User: The target is the ASC-1 transcription coactivator: MTIHEIKLDRKWFDRVANGTKRVEIRRADRDYQIGDQLVMREYEITILADRYTEREVTVDVTHVLYNVPGLSADYVALSISNPRVDEPGESATTEGDSQ

The starting antibody Fv, numbered sequentially along each chain, is: VH: QVQLVQSGAEVKKPGASVKVSCKAFGYTFTKHFIHWVRQAPGQGLEWVGWIFPIAGNTNYAQKFQGRVTMTRDTSISTAYMELSRLRSDDTAVYYCARRSDSSTALAIWGQGTMVTVSS VL: DIQMTQSPSSVSASVGDRVTIACRASESIFSNLNWYQQRPGKAPQLLIYAASTLQSGVPSRFSGSGSGTDFTLTINSLQPEDFATYYCQQSHQTPHTFGGGTKLEIK

Modelled complex:
Amino acid sequence: MTIHEIKLDRKWFDRVANGTKRVEIRRADRDYQIGDQLVMREYEITILADRYTEREVTVDVTHVLYNVPGLSADYVALSISNPRVDEPGESATTEGDSQ
Amino acid sequence: QVQLVQSGAEVKKPGASVKVSCKAFGYTFTKHFIHWVRQAPGQGLEWVGWIFPIAGNTNYAQKFQGRVTMTRDTSISTAYMELSRLRSDDTAVYYCARRSDSSTALAIWGQGTMVTVSS
Amino acid sequence: DIQMTQSPSSVSASVGDRVTIACRASESIFSNLNWYQQRPGKAPQLLIYAASTLQSGVPSRFSGSGSGTDFTLTINSLQPEDFATYYCQQSHQTPHTFGGGTKLEIK
């Protein structure tokens, strides 16, 4: 079991965390395999700066699909399950759901 | 038990191509990426690329795009790296390597294949 | 590409010394940092993965620390077999780049 620590765009965080988003489409720049885990750090792009929000969610990789018809060969589709939030978003007022 | 065994040393002239093999033992070959890393004499390690044997998908460092081709033959559990239009600065030991089950780090290395490019 | 800057490029030390090797990434790689030891004429051997986790069989005098962009390999109480070249490598995203290496020589 290998742990992949990667970033997750803020707009998808809640859906991954609550289990409604079950597929990750990512650049195949890591050797993702069945049985690995993703530790996904919430990330946002603001007018002033890119930053991490301190929230993270861990998921299990249950399937890995390379060479998907209709996707660039540089991308992989990952089935994910069992979301676990280790640090629920801070009550930091600067984060809101907006830019 | 888990082992990667590479083909023997090669001497080539500039402009030629070389194909290095890496045979896997002791695990299911199609379940793991094979990485290729090179090291010029007296120099550091340089990541060349990888192949995932079941799907055949590859990723190459941009420096090698257009000159490197990674392939495999799953029936004999063997990965290949071919480098074309060789130059003297391609002289290096070429390693194949595989990650462990517990990390993305390269825990298992082949013995290396010396490729010498000389006029 | 993520550039990995390793320092120093060489260090001379005596048996029993404590040595620290630094590695800096050009952007955050979280803890996706690996350390390798290479003896002359041999393939690299994995020492540390995920910034701080010792590979099985590696002596406890080796330790790693850091996250984000700044990482350190520390060797406490050097032994004769520790005189080798050390490389960091990020495995966060392709290409999985290596640092330039640190040659550890006996004084």

Model: All structures and binding outcomes here are computed from a model of the interface, not measured.

User: Would swapping this starting template for heavy F33K/A55Y improve binding?

Model: No, it is a predicted setback. Heavy Phe33 lies against target Asp31 and Tyr66, and the heavy Ala55 backbone hydrogen-bonds to target Asn67. The variant cannot be placed reliably. Lost aromatic packing or added bulk could be responsible, and the template stays.

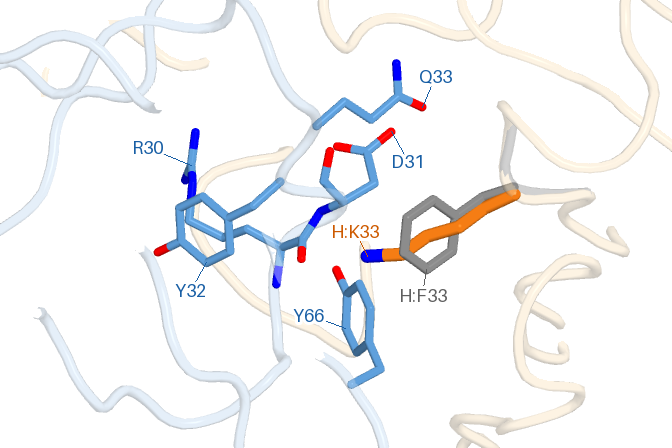
Heavy F33K overlaid on the template's pose near target Asp31 and Tyr66, with the old side chain gray, the new one orange and target residues blue. These views use one predicted model apiece and draw its polar contacts as dashes; some don't hold up in repeat predictions, and the text doesn't count them.

User: Is binding worse or better with heavy A55S?

Model: Worse, as modelled. Serine could in principle keep alanine's backbone bond to target Asn67. With no dependable structure for the variant, the contacts leave the loss unexplained.

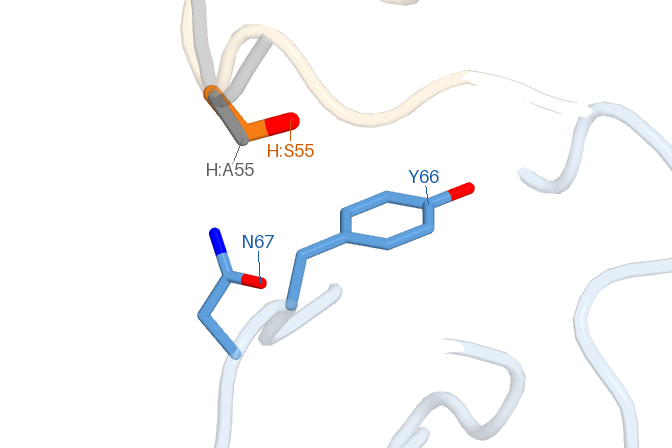
Heavy A55S beside target Tyr66 and Asn67.

User: How does binding shift, if at all, with heavy K31I/S103F?

Model: The prediction shifts downward. Heavy Lys31 only grazes target Gln33, while the heavy Ser103 backbone bonds to target Thr2. Hydrophobic replacements may suit these polar neighbours poorly, but their placement is uncertain and neither can be blamed alone.

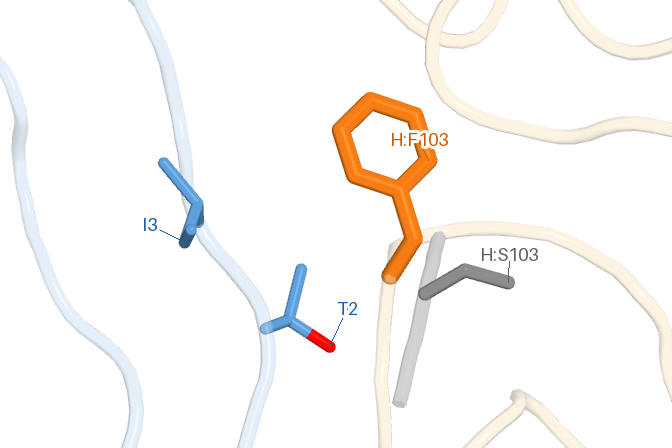
Heavy S103F beside target Thr2 and Ile3.

User: Identify the impact of heavy W50R on binding strength.

Model: Predicted strength decreases sharply. Heavy Trp50 rests against the target loop at Asp29, Arg30 and Asp31. Arginine yields no clear binding arrangement despite the nearby acids, suggesting that the broad ring matters more here than a positive charge.

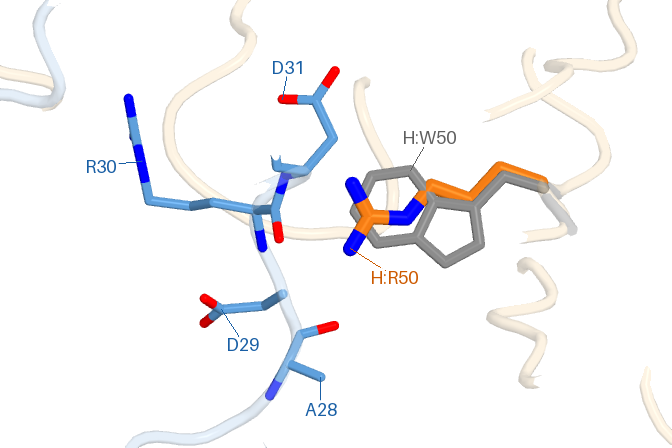
Heavy W50R overlaid on the template's pose near target Asp29, Arg30 and Asp31.

User: Assume heavy F52V/R99N is introduced. Is binding predicted to drop?

Model: No, it is predicted to rise, and this becomes the template. Heavy Val52 keeps phenylalanine's contact with target Tyr66 using less bulk. Heavy Asn99 touches target Asp31 but gives up arginine's hydrogen bonds and its salt bridges to target Asp31 and Asp36. Nearby, heavy Phe33 gains contact with target Arg30 and a backbone bond to target Asp31, while heavy Ala55 and light Thr94 lose backbone bonds. This round cannot credit either mutation alone.

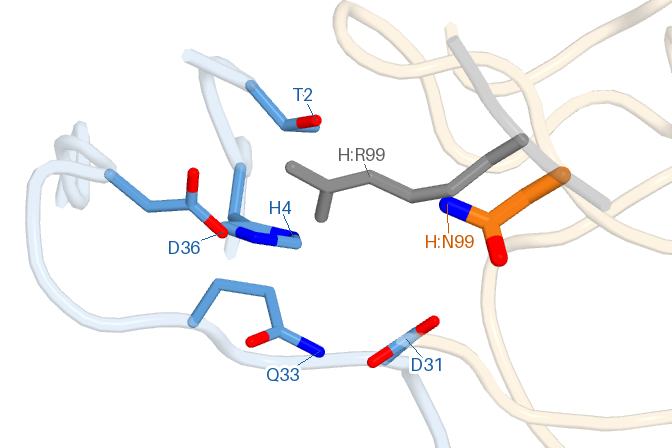
Heavy R99N among target Thr2, Asp31, Gln33 and Asp36.

User: Would swapping the template for heavy F33N improve binding?

Model: Yes, it is a predicted improvement and is carried forward. Heavy Asn33 keeps the packing and backbone bond with target Asp31, but sheds the ring's contacts with target Arg30 and Tyr66. A compact polar amide may be a better neighbour for that aspartate.

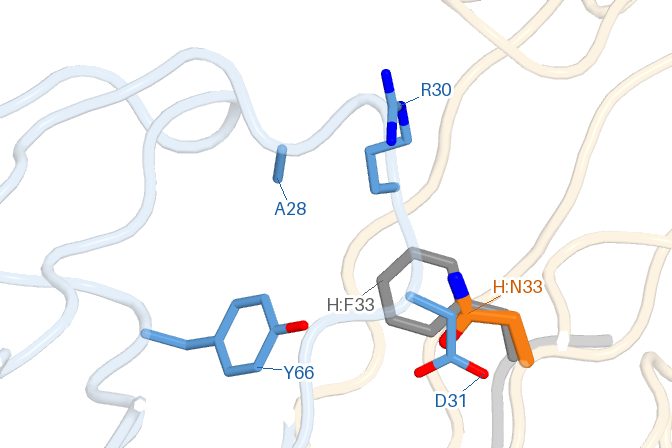
Heavy F33N near target Arg30, Asp31 and Tyr66.

User: Is binding worse or better with heavy S103P/light S28R?

Model: Far worse in the prediction, with no trustworthy pose. Proline lacks an amide hydrogen and restricts the loop, so it could disturb the heavy Ser103 backbone bond to target Thr2. Light Ser28 has no consistent target contact, though arginine there may also contribute.

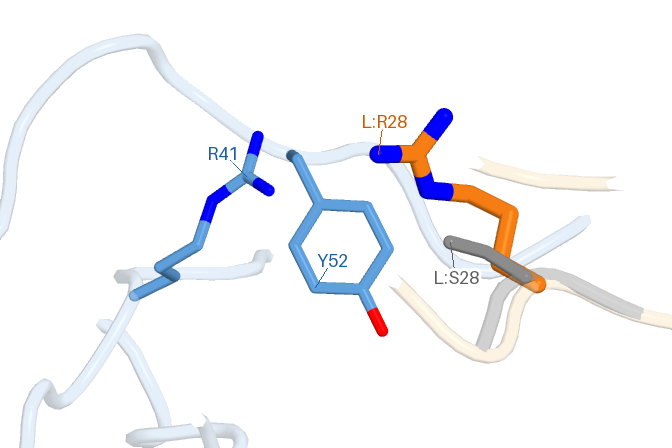
Light S28R overlaid on the template's pose near target Arg41 and Tyr52.

User: Can you tell me how binding shifts with heavy N57R?

Model: It shifts steeply downward in the model. Heavy Asn57 hydrogen-bonds to target Asn67 and the backbone of target Ala73. The variant's geometry is unresolved, but arginine is plausibly too long to reproduce those bonds.

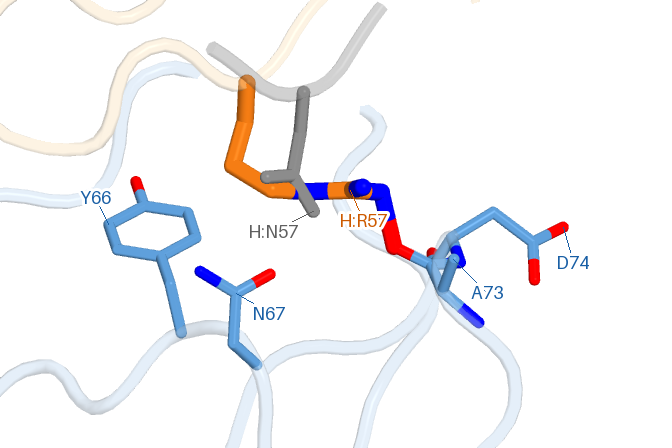
Heavy N57R near target Tyr66, Asn67 and Ala73.

User: What is the impact of heavy S103D on binding strength?

Model: Computed strength decreases greatly, and no reliable pose emerges. Heavy Ser103 bonds to target Thr2 through its backbone, so the harm may be indirect, with the added charge unsettling the loop.

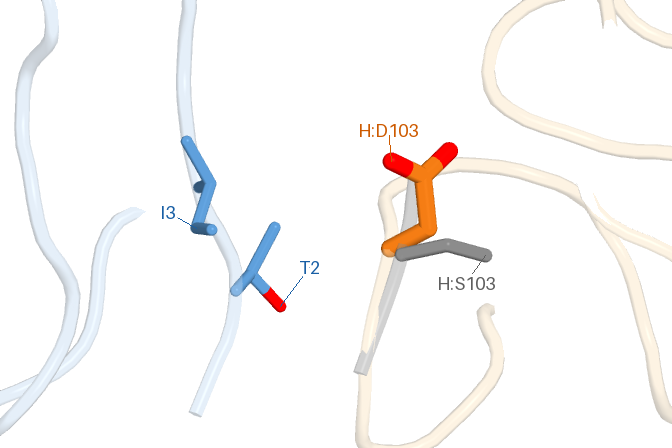
Heavy S103D beside target Thr2 and Ile3.

User: Suppose heavy N57L/light F30R is introduced. Is binding predicted to drop?

Model: Yes, it is predicted to drop a long way. Leucine cannot make the side-chain hydrogen bonds of heavy Asn57. Arginine removes the light Phe30 ring from its seat against target Glu5, Ile6, Lys7, Arg41 and Tyr52, a patch that already holds positive charges. Either could hurt, and the new contacts are uncertain.

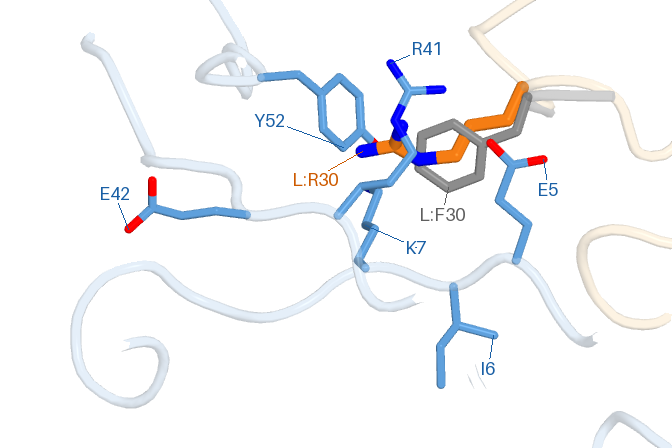
Light F30R overlaid on the template's pose near target Glu5, Lys7, Arg41 and Tyr52.

User: Would light F30Y improve on the template?

Model: No, it is a modelled setback. Light Tyr30 keeps phenylalanine's packing partners and adds a hydrogen bond to target Tyr52, so the contacts do not explain the decline. Taking the hydroxyl out of water may cost more than the bond returns.

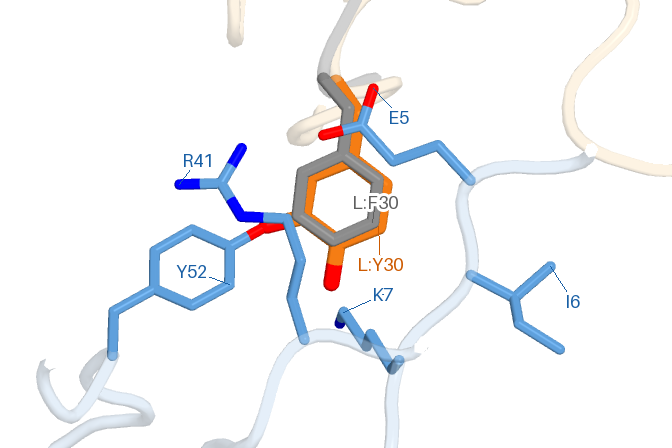
Light F30Y among target Glu5, Ile6, Lys7, Arg41 and Tyr52.

User: Is binding worse or better with light S31T?

Model: Neither; predicted binding is about the same, so the template stays. Light Ser31 only brushes target Glu5, whereas threonine bonds to it through both backbone and side chain. Those bonds may merely replace ones made with water.

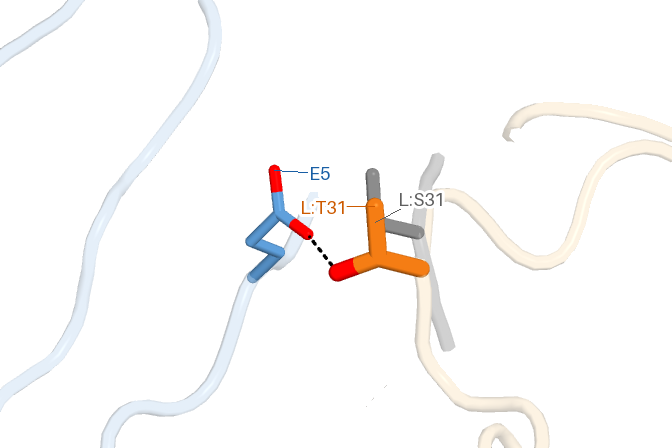
Light S31T beside target Glu5.

User: How does binding shift, if at all, with heavy N33K?

Model: The prediction shifts far downward. Heavy Asn33 sits against target Asp31 and bonds to it through the backbone, while the lysine variant has no settled pose. Lysine's length may outweigh any attraction to the acid.

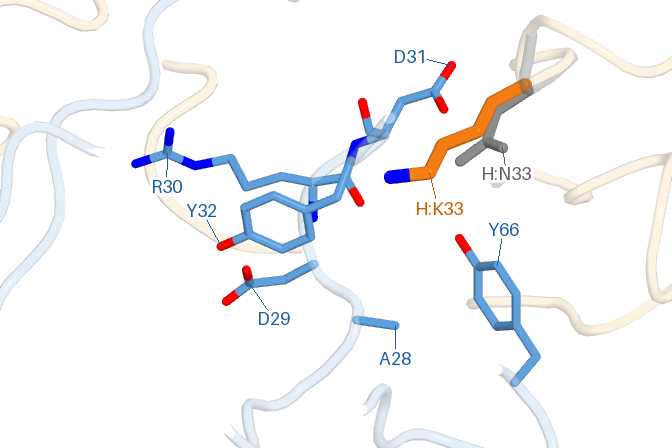
Heavy N33K overlaid on the template's pose near target Arg30, Asp31 and Tyr66.

User: Identify the impact of heavy D101N on binding strength.

Model: Predicted strength is essentially unaffected, and heavy Asp101 stays. Both residues make the same backbone-to-backbone bond with target Met1, which suggests that the charge matters little in this template.

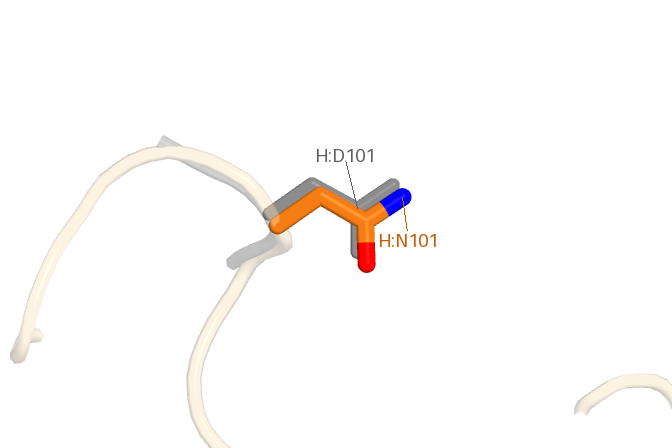
Heavy D101N, with no target residue close enough to be drawn.

User: Assume heavy N33Y is introduced. Is binding predicted to drop?

Model: Yes, it is predicted to drop severely. Tyrosine replaces the small amide next to target Asp31, and the variant cannot be positioned with confidence. Crowding is plausible, but phenylalanine fits here in earlier templates, so the extra hydroxyl may matter too.

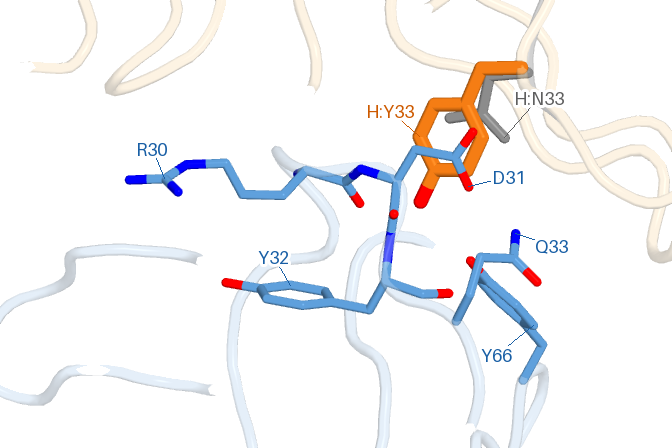
Heavy N33Y overlaid on the template's pose near target Asp31, Tyr32 and Tyr66.

User: Would swapping the template for heavy N99R improve binding?

Model: Yes, it is a large predicted improvement and becomes the template. Heavy Asn99 hardly reaches target Asp31. Arginine packs against target Thr2, Asp31 and Gln33, hydrogen-bonds to that threonine and the aspartate's backbone, and forms a salt bridge with target Asp36. Its reach and charge appear well matched to this acidic site.

Heavy His32 also gains a bond to target Gln33, and the heavy Asn33 and His35 side chains bond to target Asp31, although some backbone bonds disappear. In hindsight, heavy F52V probably drives the earlier paired gain, though it is never tested alone.

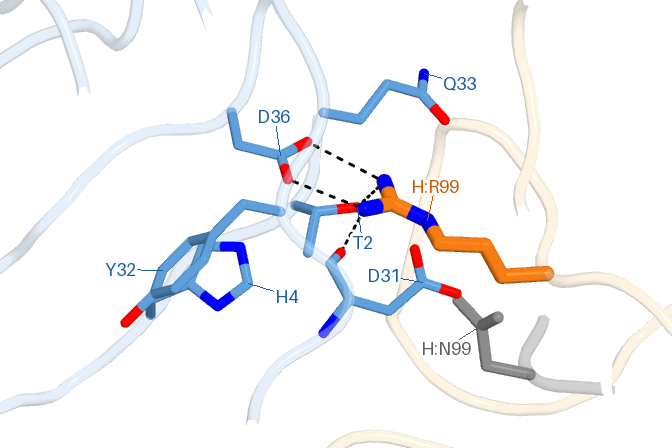
Heavy N99R among target Thr2, Asp31, Gln33 and Asp36.

User: Is binding worse or better with heavy R99A?

Model: Far worse, as computed. Alanine makes no lasting target contact, so arginine's salt bridge, hydrogen bonds and packing all go. Heavy Asn33 and His35 also lose their side-chain bonds to target Asp31, suggesting that arginine supports the surrounding network.

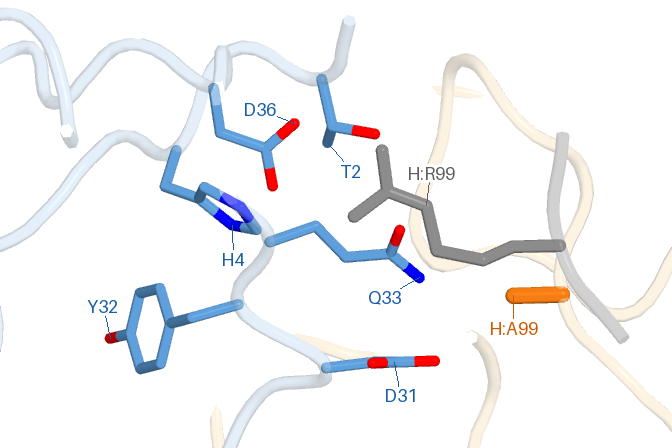
Heavy R99A near target Thr2, Asp31, Gln33 and Asp36.

User: How does binding shift with heavy R99T/light S31T?

Model: It shifts strongly downward in the prediction. Heavy Thr99 only skims target Asp31, and heavy His32 and Asp101 lose their bonds to target Gln33. Light Thr31 again bonds to target Glu5. Since that mutation is neutral alone in an earlier template, losing arginine is the likely cause.

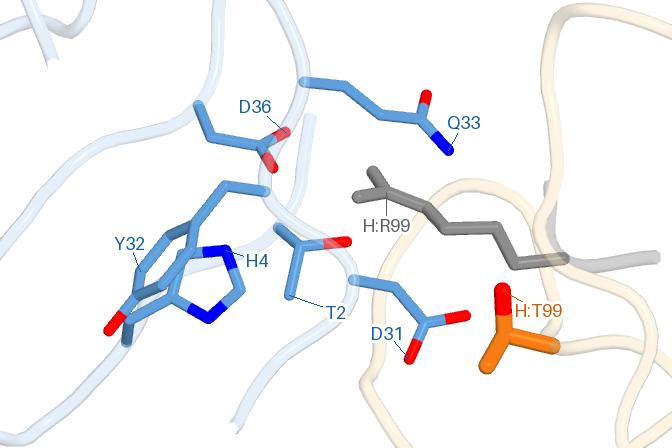
Heavy R99T near target Thr2, Asp31, Gln33 and Asp36.

User: Which design comes out best, and what does this target want from a binder?

Model: The best carries heavy F33N/F52V, with heavy Arg99 as at the start. Its predicted binding is far better than the starting design's, and its interface is modelled with moderate confidence.

Its sequence is: VH: QVQLVQSGAEVKKPGASVKVSCKAFGYTFTKHNIHWVRQAPGQGLEWVGWIVPIAGNTNYAQKFQGRVTMTRDTSISTAYMELSRLRSDDTAVYYCARRSDSSTALAIWGQGTMVTVSS VL: DIQMTQSPSSVSASVGDRVTIACRASESIFSNLNWYQQRPGKAPQLLIYAASTLQSGVPSRFSGSGSGTDFTLTINSLQPEDFATYYCQQSHQTPHTFGGGTKLEIK

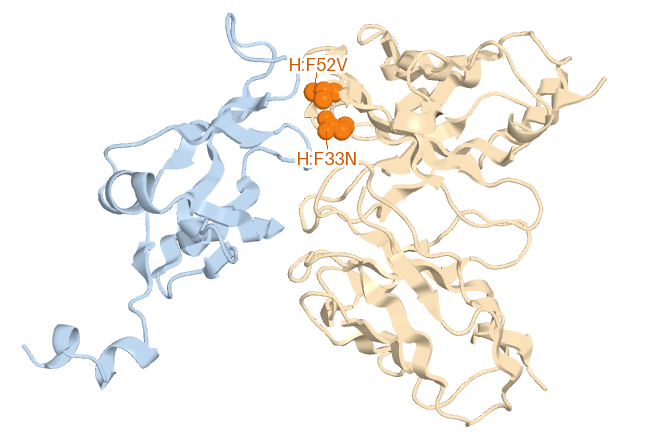
The whole final complex, with the target pale blue, the binder pale orange and side chains that differ from the start as orange spheres.

The predictions favor an interface built around the target loop from Asp29 to Gln33. They prefer long, positive heavy Arg99 reaching target Asp36, compact polar heavy Asn33 beside target Asp31, and the broad ring of heavy Trp50 against the loop. Light His92, Thr94 and His96 also bond to this loop, though no round varies them. Around target Tyr66 and Asn67, the preferred design has small hydrophobic heavy Val52 and the amide of heavy Asn57. Light Phe30 and heavy Ser103 outperform every variant that replaces them.

The predictions disfavor lysine or tyrosine at heavy 33, arginine at heavy 50 or 57, serine at heavy 55, aspartate at heavy 103, and shortening heavy Arg99 in the best design. Extra hydrogen bonds from light 30 or 31 bring no predicted gain.